# Fitting a helical minibinder to an actinomycete ATP-binding protein

A lone tryptophan sits on a beta strand of our target, an ATP-binding protein from Actinomycetes. Its broad ring and the surrounding strands and loops form the site for a 91-residue minibinder. Each step below makes a few swaps in the running best, the top design so far. All structures and changes in binding are computed, and none has been checked by experiment.

Target sequence: MGPHGDSDSRAHPPPDGYLTRAGYALDGGPGCISDARHHATAFLDDARAAHHLTVSERARDLTELVVSELVTNALKYAPGPVLMELCVSTESVDVVVWDSDPTVPAALAFDPGRIGRHGMEIVRAVTTGLFVEQEPIGKRITARIALTGAPSLA

Starting binder: MSLLEKLKELFEEVKKLYEAKKKGKEDKDFFEKAKEVLEEAVKEIRKSKVSEKEKKEVKAILFKFKVVLISILDREVINKILEKAVKALEK

Predicted starting complex, target first:
């Protein structure tokens, strides 16, 4: 951390940009992924109301998709609980998932030939940022989803 | 008492701290207590001979500590202590 280091150099957050965030421990039991989607929907509703944000229907749908794919990936490859954090700024929502396995998913490691990794390719395709950071225990994956966009007629 | 049982007991202490925080009943030593529980886990690991199978189980329990403690302590503080735990496991 240098004299001008006023942001986390190991992550890619929007500087000073998170308006609110919430964390959820997910134990992997039945309904866990549905619970994660409900948490995301409630979080966006609360953030929209509290901060007068515009959240498009596309952004809501993509957030639920990304939550499902990241949590499914974490539960498939890692024992124990998964931590999900949702962080919203004026322009985006970050879906952050931590699990205990430090192994980087193959789709993030550019291995397009494997079944099951299609979910991560979809996540990469629909997000404006996708980041993986190893931690002393496990890893975290951050997917950034834009809150607004012009409707597409195509 | 096995290392895993000792770690599970320490995790119960972490859960008590979390419940106290949820109720707004943090005392003046709350953050130091949270750090001390995690550092005690490191000490227990250092005292133990840990098989390769046990290493995975220990890491899983330590991740549970992280999940609960992230609402109490800064991530950098947690990760600094967890680095000590990983080094102790790899000895």
């Amino acid at each position: 951390m240098g004299p001008h280091g006023d942001s986390d150099s190991r992550a890619h957050p929007p500087p000073d940009g998170y308006l609110t965030r919430a964390g959820y421990a997910l134990d992997g039991g039945p309904g866990c992924i549905s619970d994660a989607r409900h948490h995301a929907t409630a979080f966006l509703d609360d953030a929209r109301a509290a901060h007068h944000l515009t959240v498009s229907e596309r952004a809501r749908d993509l957030t639920e998709l990304v939550v499902s794919e990241l949590v499914t990936n974490a539960l498939k490859y890692a024992p124990g609980p998964v931590l999900m954090e949702l962080c919203v700024s004026t322009e985006s929502v970050d879906v952050v998932v931590w699990d205990s396995d430090p192994t980087v998913p193959a789709a993030l490691a550019f291995d397009p030939g494997r079944i099951g990794r299609h979910g991560m390719e979809i996540v990469r395709a629909v997000t404006t940022g996708l980041f993986v950071e190893q931690e002393p225990i496990g890893k975290r994956i951050t997917a950034r989803i834009a809150l607004t966009g012009a409707p597409s007629l195509a | 008492m096995s290392l895993l049982e000792k770690l599970k007991e320490l995790f119960e202490e972490v859960k008590k701290l979390y419940e106290a925080k949820k109720k707004g009943k943090e005392d003046k030593d709350f953050f130091e207590k949270a750090k001390e529980v995690l550092e005690e886990a490191v000490k227990e690991i250092r005292k133990s001979k840990v098989s390769e199978k046990e290493k995975k189980e220990v890491k899983a329990i330590l991740f549970k500590f992280k999940v609960v403690l992230i609402s109490i302590l800064d991530r950098e503080v947690i990760n600094k202590i967890l680095e000590k735990a990983v080094k102790a496991l790899e000895k």

At the start, binder helix 3 lays F63 against target P81, W98, D99, S100 and I137. Binder V67 and I70 cover target L83, while binder K66 pairs with target E135. Helix 4 leans on the target loop carrying P136 and I137.

## Helices 1 and 3

What happens with F11->Y in helix 1 and V68->Y in helix 3?

Result: Predicted affinity is higher, and this becomes the running best. Binder V68 had no lasting contact, but the longer tyrosine reaches target A25 and P81, small nonpolar surfaces that suit an aromatic ring. Binder Y11 only grazes target P81. The binder shifts, bringing its V67 onto target A25 and costing its N79 a hydrogen bond to target E135. Y68 looks like the main contributor, though this step cannot separate the swaps.

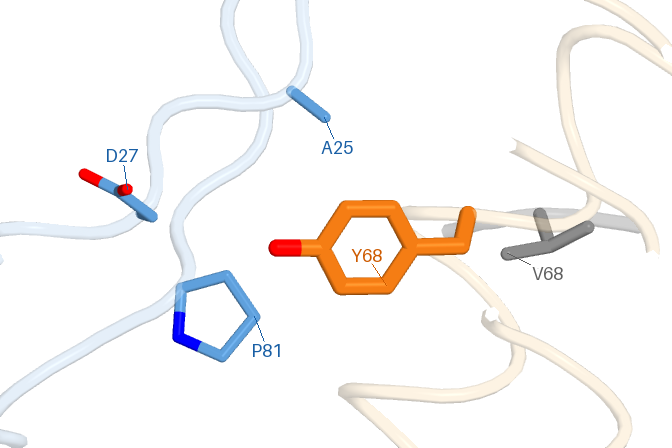
The V68->Y swap near target A25, D27 and P81, with the old side chain gray, the new one orange and target residues blue. These views use one predicted model apiece and draw its polar contacts as dashes; some don't hold up in repeat predictions, and the text doesn't count them.

Does trimming helix 1 with K16->A and A20->G matter?

Result: Predicted affinity is essentially unchanged, so the running best stays. Neither position holds a contact with the target before or after, which probably explains the indifference.

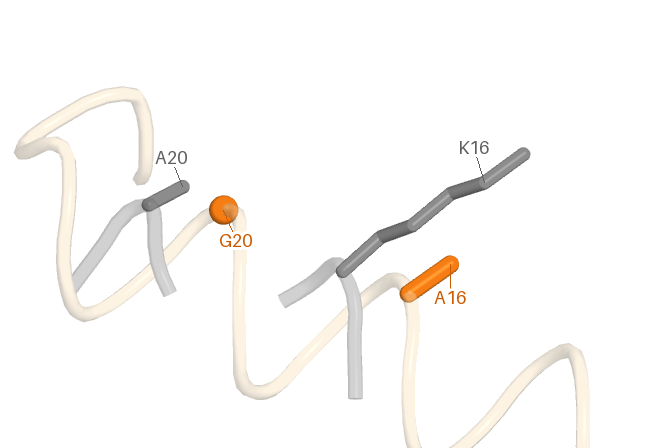
The K16->A and A20->G swaps, with no target residue near enough to draw.

## Around target W98 and P81

How does the binder take A60->V and F63->M in helix 3, plus E83->R in helix 4?

Result: The trio is computed to be unfavorable and is dropped. Binder M63 still meets target W98, D99 and S100 but loses I137, suggesting that a flexible chain fills this spot less well than a flat ring. Binder V60 gains target P79, and R83 stays on target P136. A salt bridge from binder R75 to target E85 also disappears, so the blame may be shared.

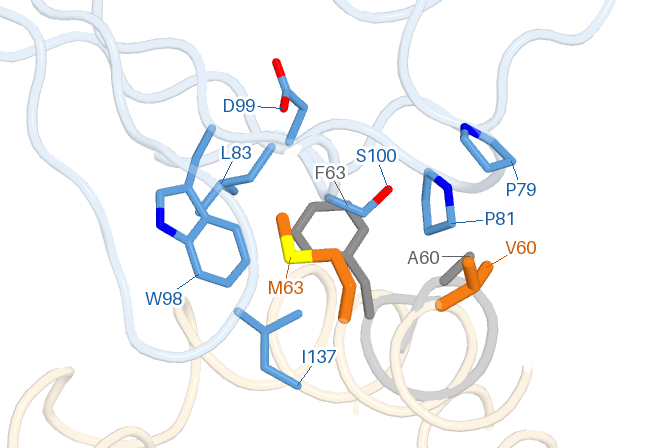
The F63->M and A60->V swaps, with target residues including P79, W98, D99, S100 and I137.

What about reverting helix 1 with Y11->F while making K64->A in helix 3?

Result: The pair is computed to be about neutral and is not kept. The binder shifts, and its position 11 loses the faint touch on target P81. Binder A64 meets that proline just as lysine did, so a long, charged chain seems unnecessary there. Since Y11 appears dispensable, Y68 becomes the likelier source of the earlier gain.

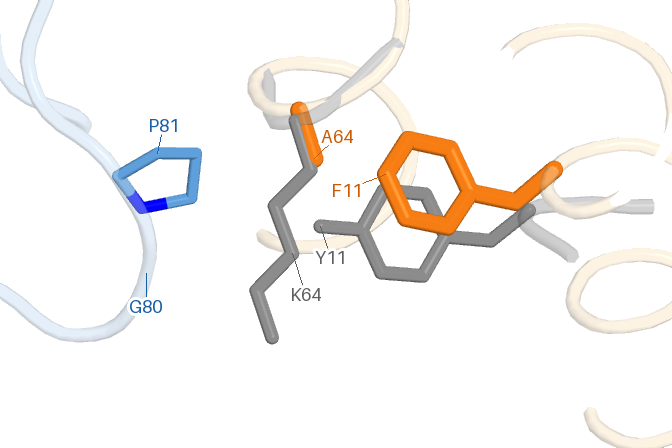
The K64->A and Y11->F swaps beside target G80 and P81.

What do K56->A and F63->Y, both in helix 3, do?

Result: Predicted affinity is lower, and the running best stands. Binder position 56 has no stable contact either way. Binder Y63 keeps the phenylalanine's partners and adds a hydrogen bond to the backbone of target W98, while binder V86 slips off target P136. Burying a hydroxyl means stripping away its water, which may cost more than the new bond repays.

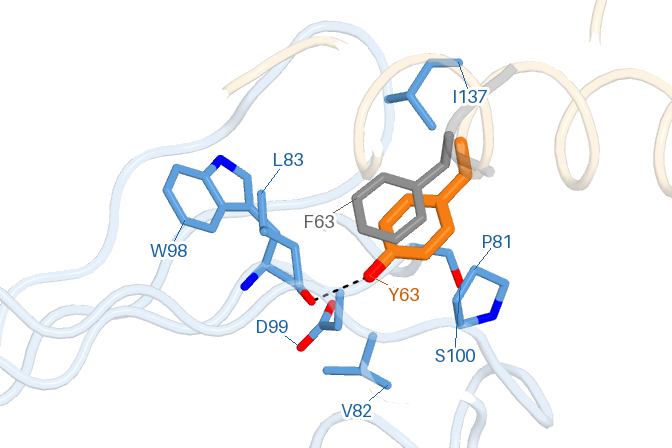
The F63->Y swap among target residues including W98, D99, S100 and I137.

## The face toward target I137

How do Y11->P in helix 1 and L62->N and K66->E in helix 3 fare?

Result: Predicted affinity is far lower, and all three are discarded. In the running best, binder L62 rests on target I137 and binder K66 on target W98. The variant cannot be placed reliably, so there are no new contacts to interpret. Proline may break helix 1, asparagine is a poor partner for isoleucine, and glutamate could repel target E135.

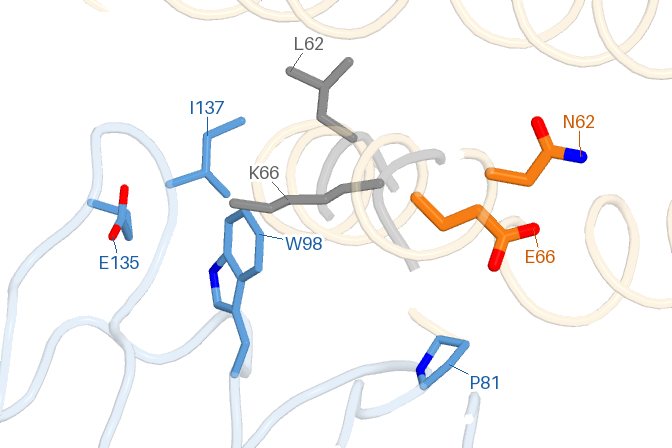
The K66->E and L62->N swaps with target P81, W98, E135 and I137.

And if K56->A is paired with K59->Q, a turn along helix 3?

Result: Predicted affinity holds about level, so neither swap is carried forward. Binder Q59 settles against target I137, which lysine only brushed, and position 56 still has no partner. The binder shifts, and its R75 pairs with target E135 without apparent benefit. That K56->A is tolerated here points to F63->Y as the earlier problem.

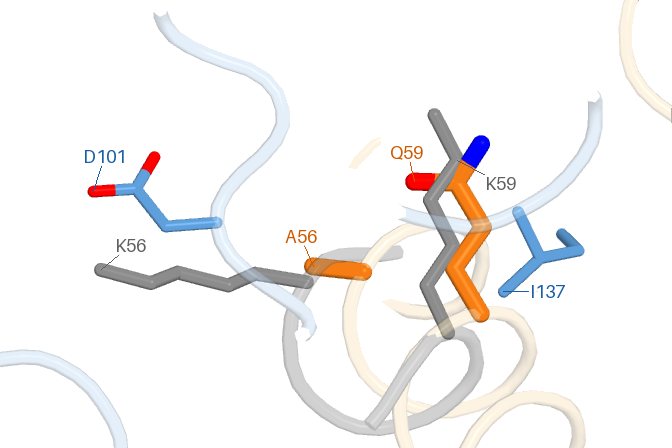
The K59->Q and K56->A swaps near target D101 and I137.

## The target strands at A25 and L83

What comes of S71->L in helix 3 together with K84->Q in helix 4?

Result: Predicted affinity is far higher, giving a new running best. Binder S71 had no regular partner, whereas leucine covers target G23, A25 and L83. Glycine and alanine leave room on a strand's surface that a large nonpolar side chain can plausibly fill. Binder position 84 stays out of contact, so L71 is the likely, though unproven, cause.

The binder also resettles. Its K66 hydrogen-bonds to the backbone of target I137, its I70 meets target W98, and its R75 trades target E85 for E135, moving away from the positive target R21.

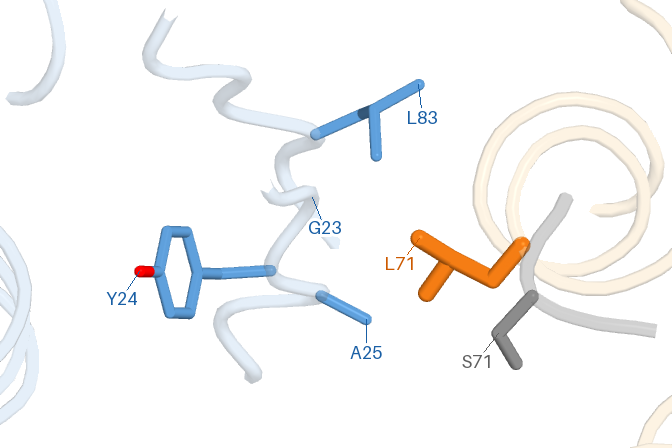
The S71->L swap against target G23, Y24, A25 and L83.

Do two conservative helix 3 swaps, L62->I and Y68->F, make a difference?

Result: They are computed to be unfavorable and are left behind. Binder I62 still touches target I137, and binder F68 still touches target A25 and P81, so direct contacts do not explain the loss. One possible factor is that binder R75 leaves target E135 for E85, back beside the like charge of target R21.

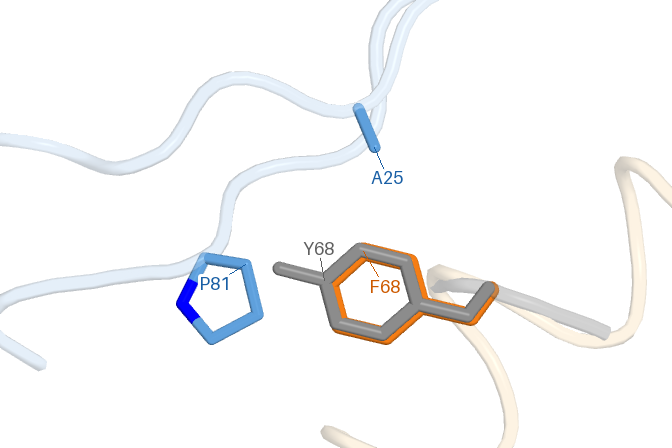
The Y68->F swap next to target A25 and P81.

## Helix 4 and the outer helices

What follows from N79->Q and E83->A in helix 4?

Result: Predicted affinity is lower, so the running best is retained. Both original residues lie against target P136. Binder Q79 exchanges that contact for a hydrogen bond to target E135, while binder A83 keeps it with a smaller side chain. Binder R75 again moves from target E135 toward E85 and R21. Thinner cover on the proline or competition for the glutamate could be responsible.

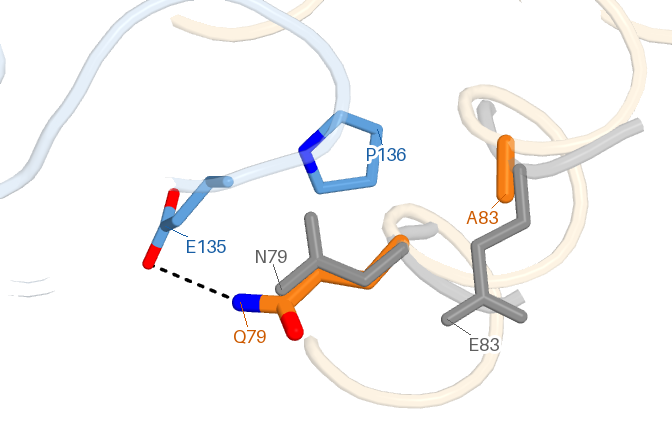
The N79->Q and E83->A swaps by target E135 and P136.

How about K22->E in helix 1 with F31->Y in helix 2?

Result: There is no appreciable change in predicted affinity, and the swaps are not adopted. Neither position engages the target in either form, so even a charge reversal seems to go unnoticed.

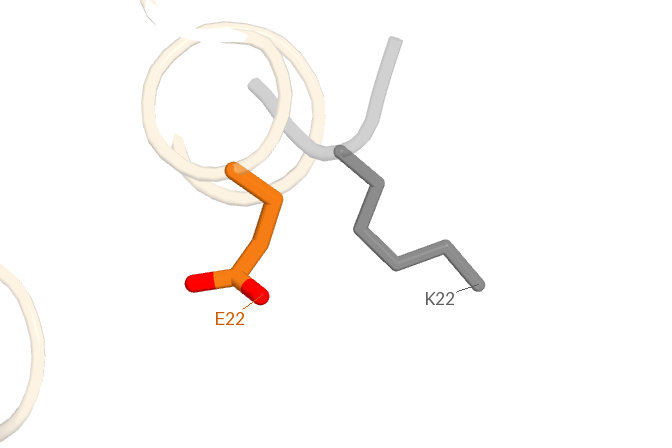
The K22->E swap, with no target residue within drawing range.

## Along the length of helix 3

Where do K59->R, L62->F and I70->N take the design?

Result: The combination is computed to be favorable and becomes the running best. Binder F62 keeps leucine's contact with target I137 and offers a broader surface, while binder R59 only skims the isoleucine that lysine rested on. Binder N70 holds target L83 but releases W98. Elsewhere, binder L71 adds target Y24, and binder R75 switches its salt bridge from target E135 to D8. The gain may partly reflect these adjustments, and no single swap can claim it.

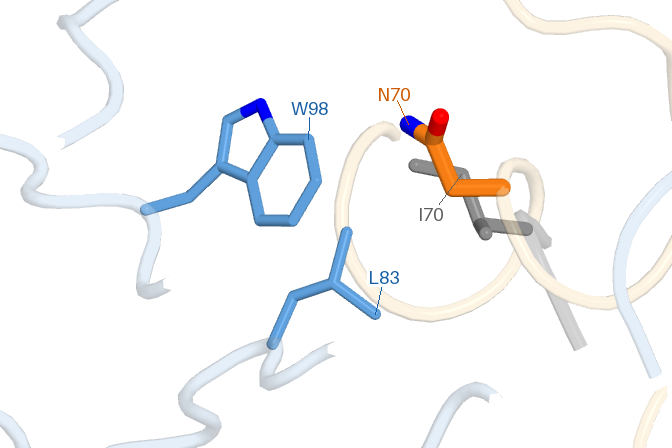
The I70->N swap beside target L83 and W98.

What is the effect of K66->H in helix 3 and D74->H in the following loop?

Result: Predicted affinity is much lower, and both are rejected. Binder K66 had a salt bridge to target E135 and hydrogen bonds to the backbone of P136 and I137. The shorter, mostly neutral histidine instead leans on and hydrogen-bonds to target W98. Binder position 74 merely trades a glancing touch on target S7 for others on P3 and G5, so losing lysine's grip on the loop is the likelier cause.

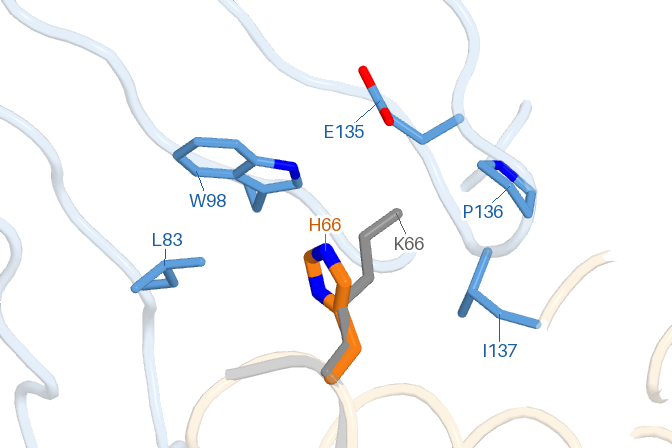
The K66->H swap with target L83, W98, E135, P136 and I137.

How does the helix respond to R59->W, N70->R and L71->V?

Result: This set is computed to be strongly unfavorable and goes no further. Binder V71 retains target G23 but loses Y24, A25 and L83, apparently lacking leucine's reach. Binder R70 stays on target L83 and pairs with E85, but sits near the like-charged target R21. Binder R75 loses its bridge to target D8. Binder W59 gains a backbone hydrogen bond to target S100 and lies on P102 and I137, which evidently does not compensate.

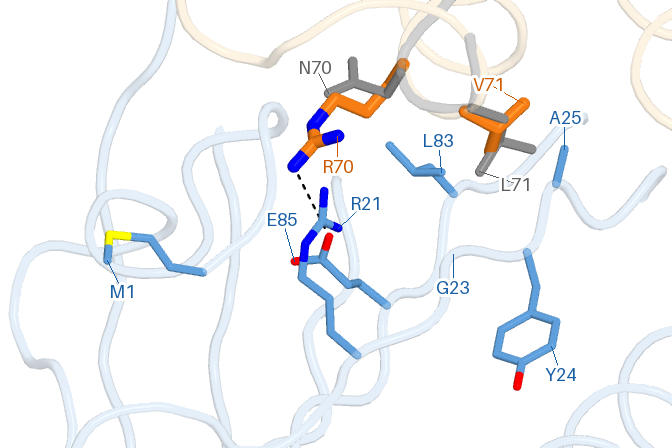
The L71->V and N70->R swaps, with target residues including R21, G23, Y24, A25, L83 and E85.

What if Y68->F is combined with L71->R?

Result: Predicted affinity is far lower, leaving the running best in place. Binder R71 just brushes target A25, where leucine covered the whole patch. The binder shifts, its F68 loses target A25 and P81, and its V67 and N70 shed contacts too. A charged group probably suits this nonpolar surface poorly, although Y68->F may contribute.

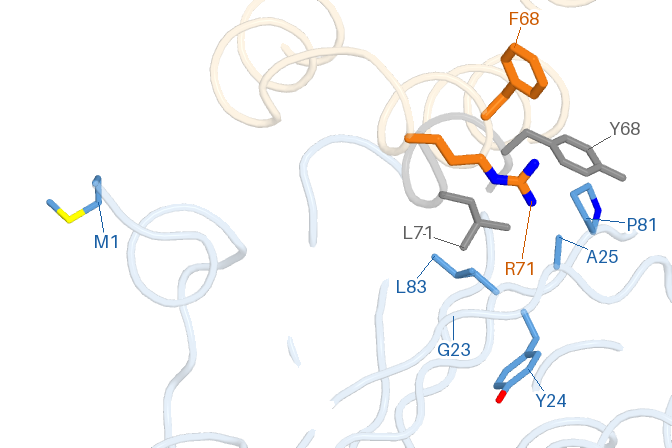
The L71->R and Y68->F swaps, with target residues including G23, Y24, A25, P81 and L83.

## The whole interface

The best design overall carries F11->Y, K59->R, L62->F, V68->Y, I70->N, S71->L and K84->Q. Its predicted affinity is far higher than the starting binder's, and its interface is modelled with confidence.

Final binder: MSLLEKLKELYEEVKKLYEAKKKGKEDKDFFEKAKEVLEEAVKEIRKSKVSEKEKKEVRAIFFKFKVYLNLILDREVINKILEQAVKALEK

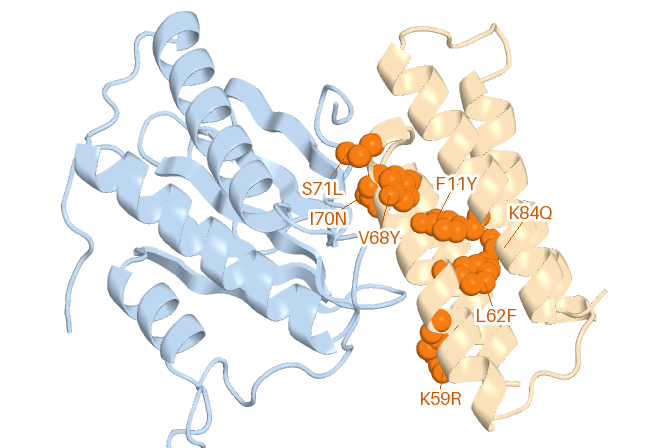
The final complex, with the target pale blue, the binder pale orange and side chains that differ from the start as orange spheres.

The predictions favor a binder whose helix 3 lays large, mostly nonpolar side chains across the site: leucine at 71 over target G23, Y24, A25 and L83, tyrosine at 68 over target A25 and P81, and phenylalanine at 63 against target W98 and I137. Binder V67 fills in between them. At the target's E135 to I137 loop, they favor lysine at binder position 66 for charge pairing and backbone hydrogen bonds, supported by packing from binder F62, N79, L82, E83 and V86.

The swaps to avoid all came with others, so the warnings are inferences. The predictions lean against a short or charged residue at binder position 71, methionine or tyrosine at 63, phenylalanine at 68, histidine or glutamate at 66, and proline within helix 1. They favor preserving nonpolar cover and the lysine's hold on the loop over trading either for a new hydrogen bond.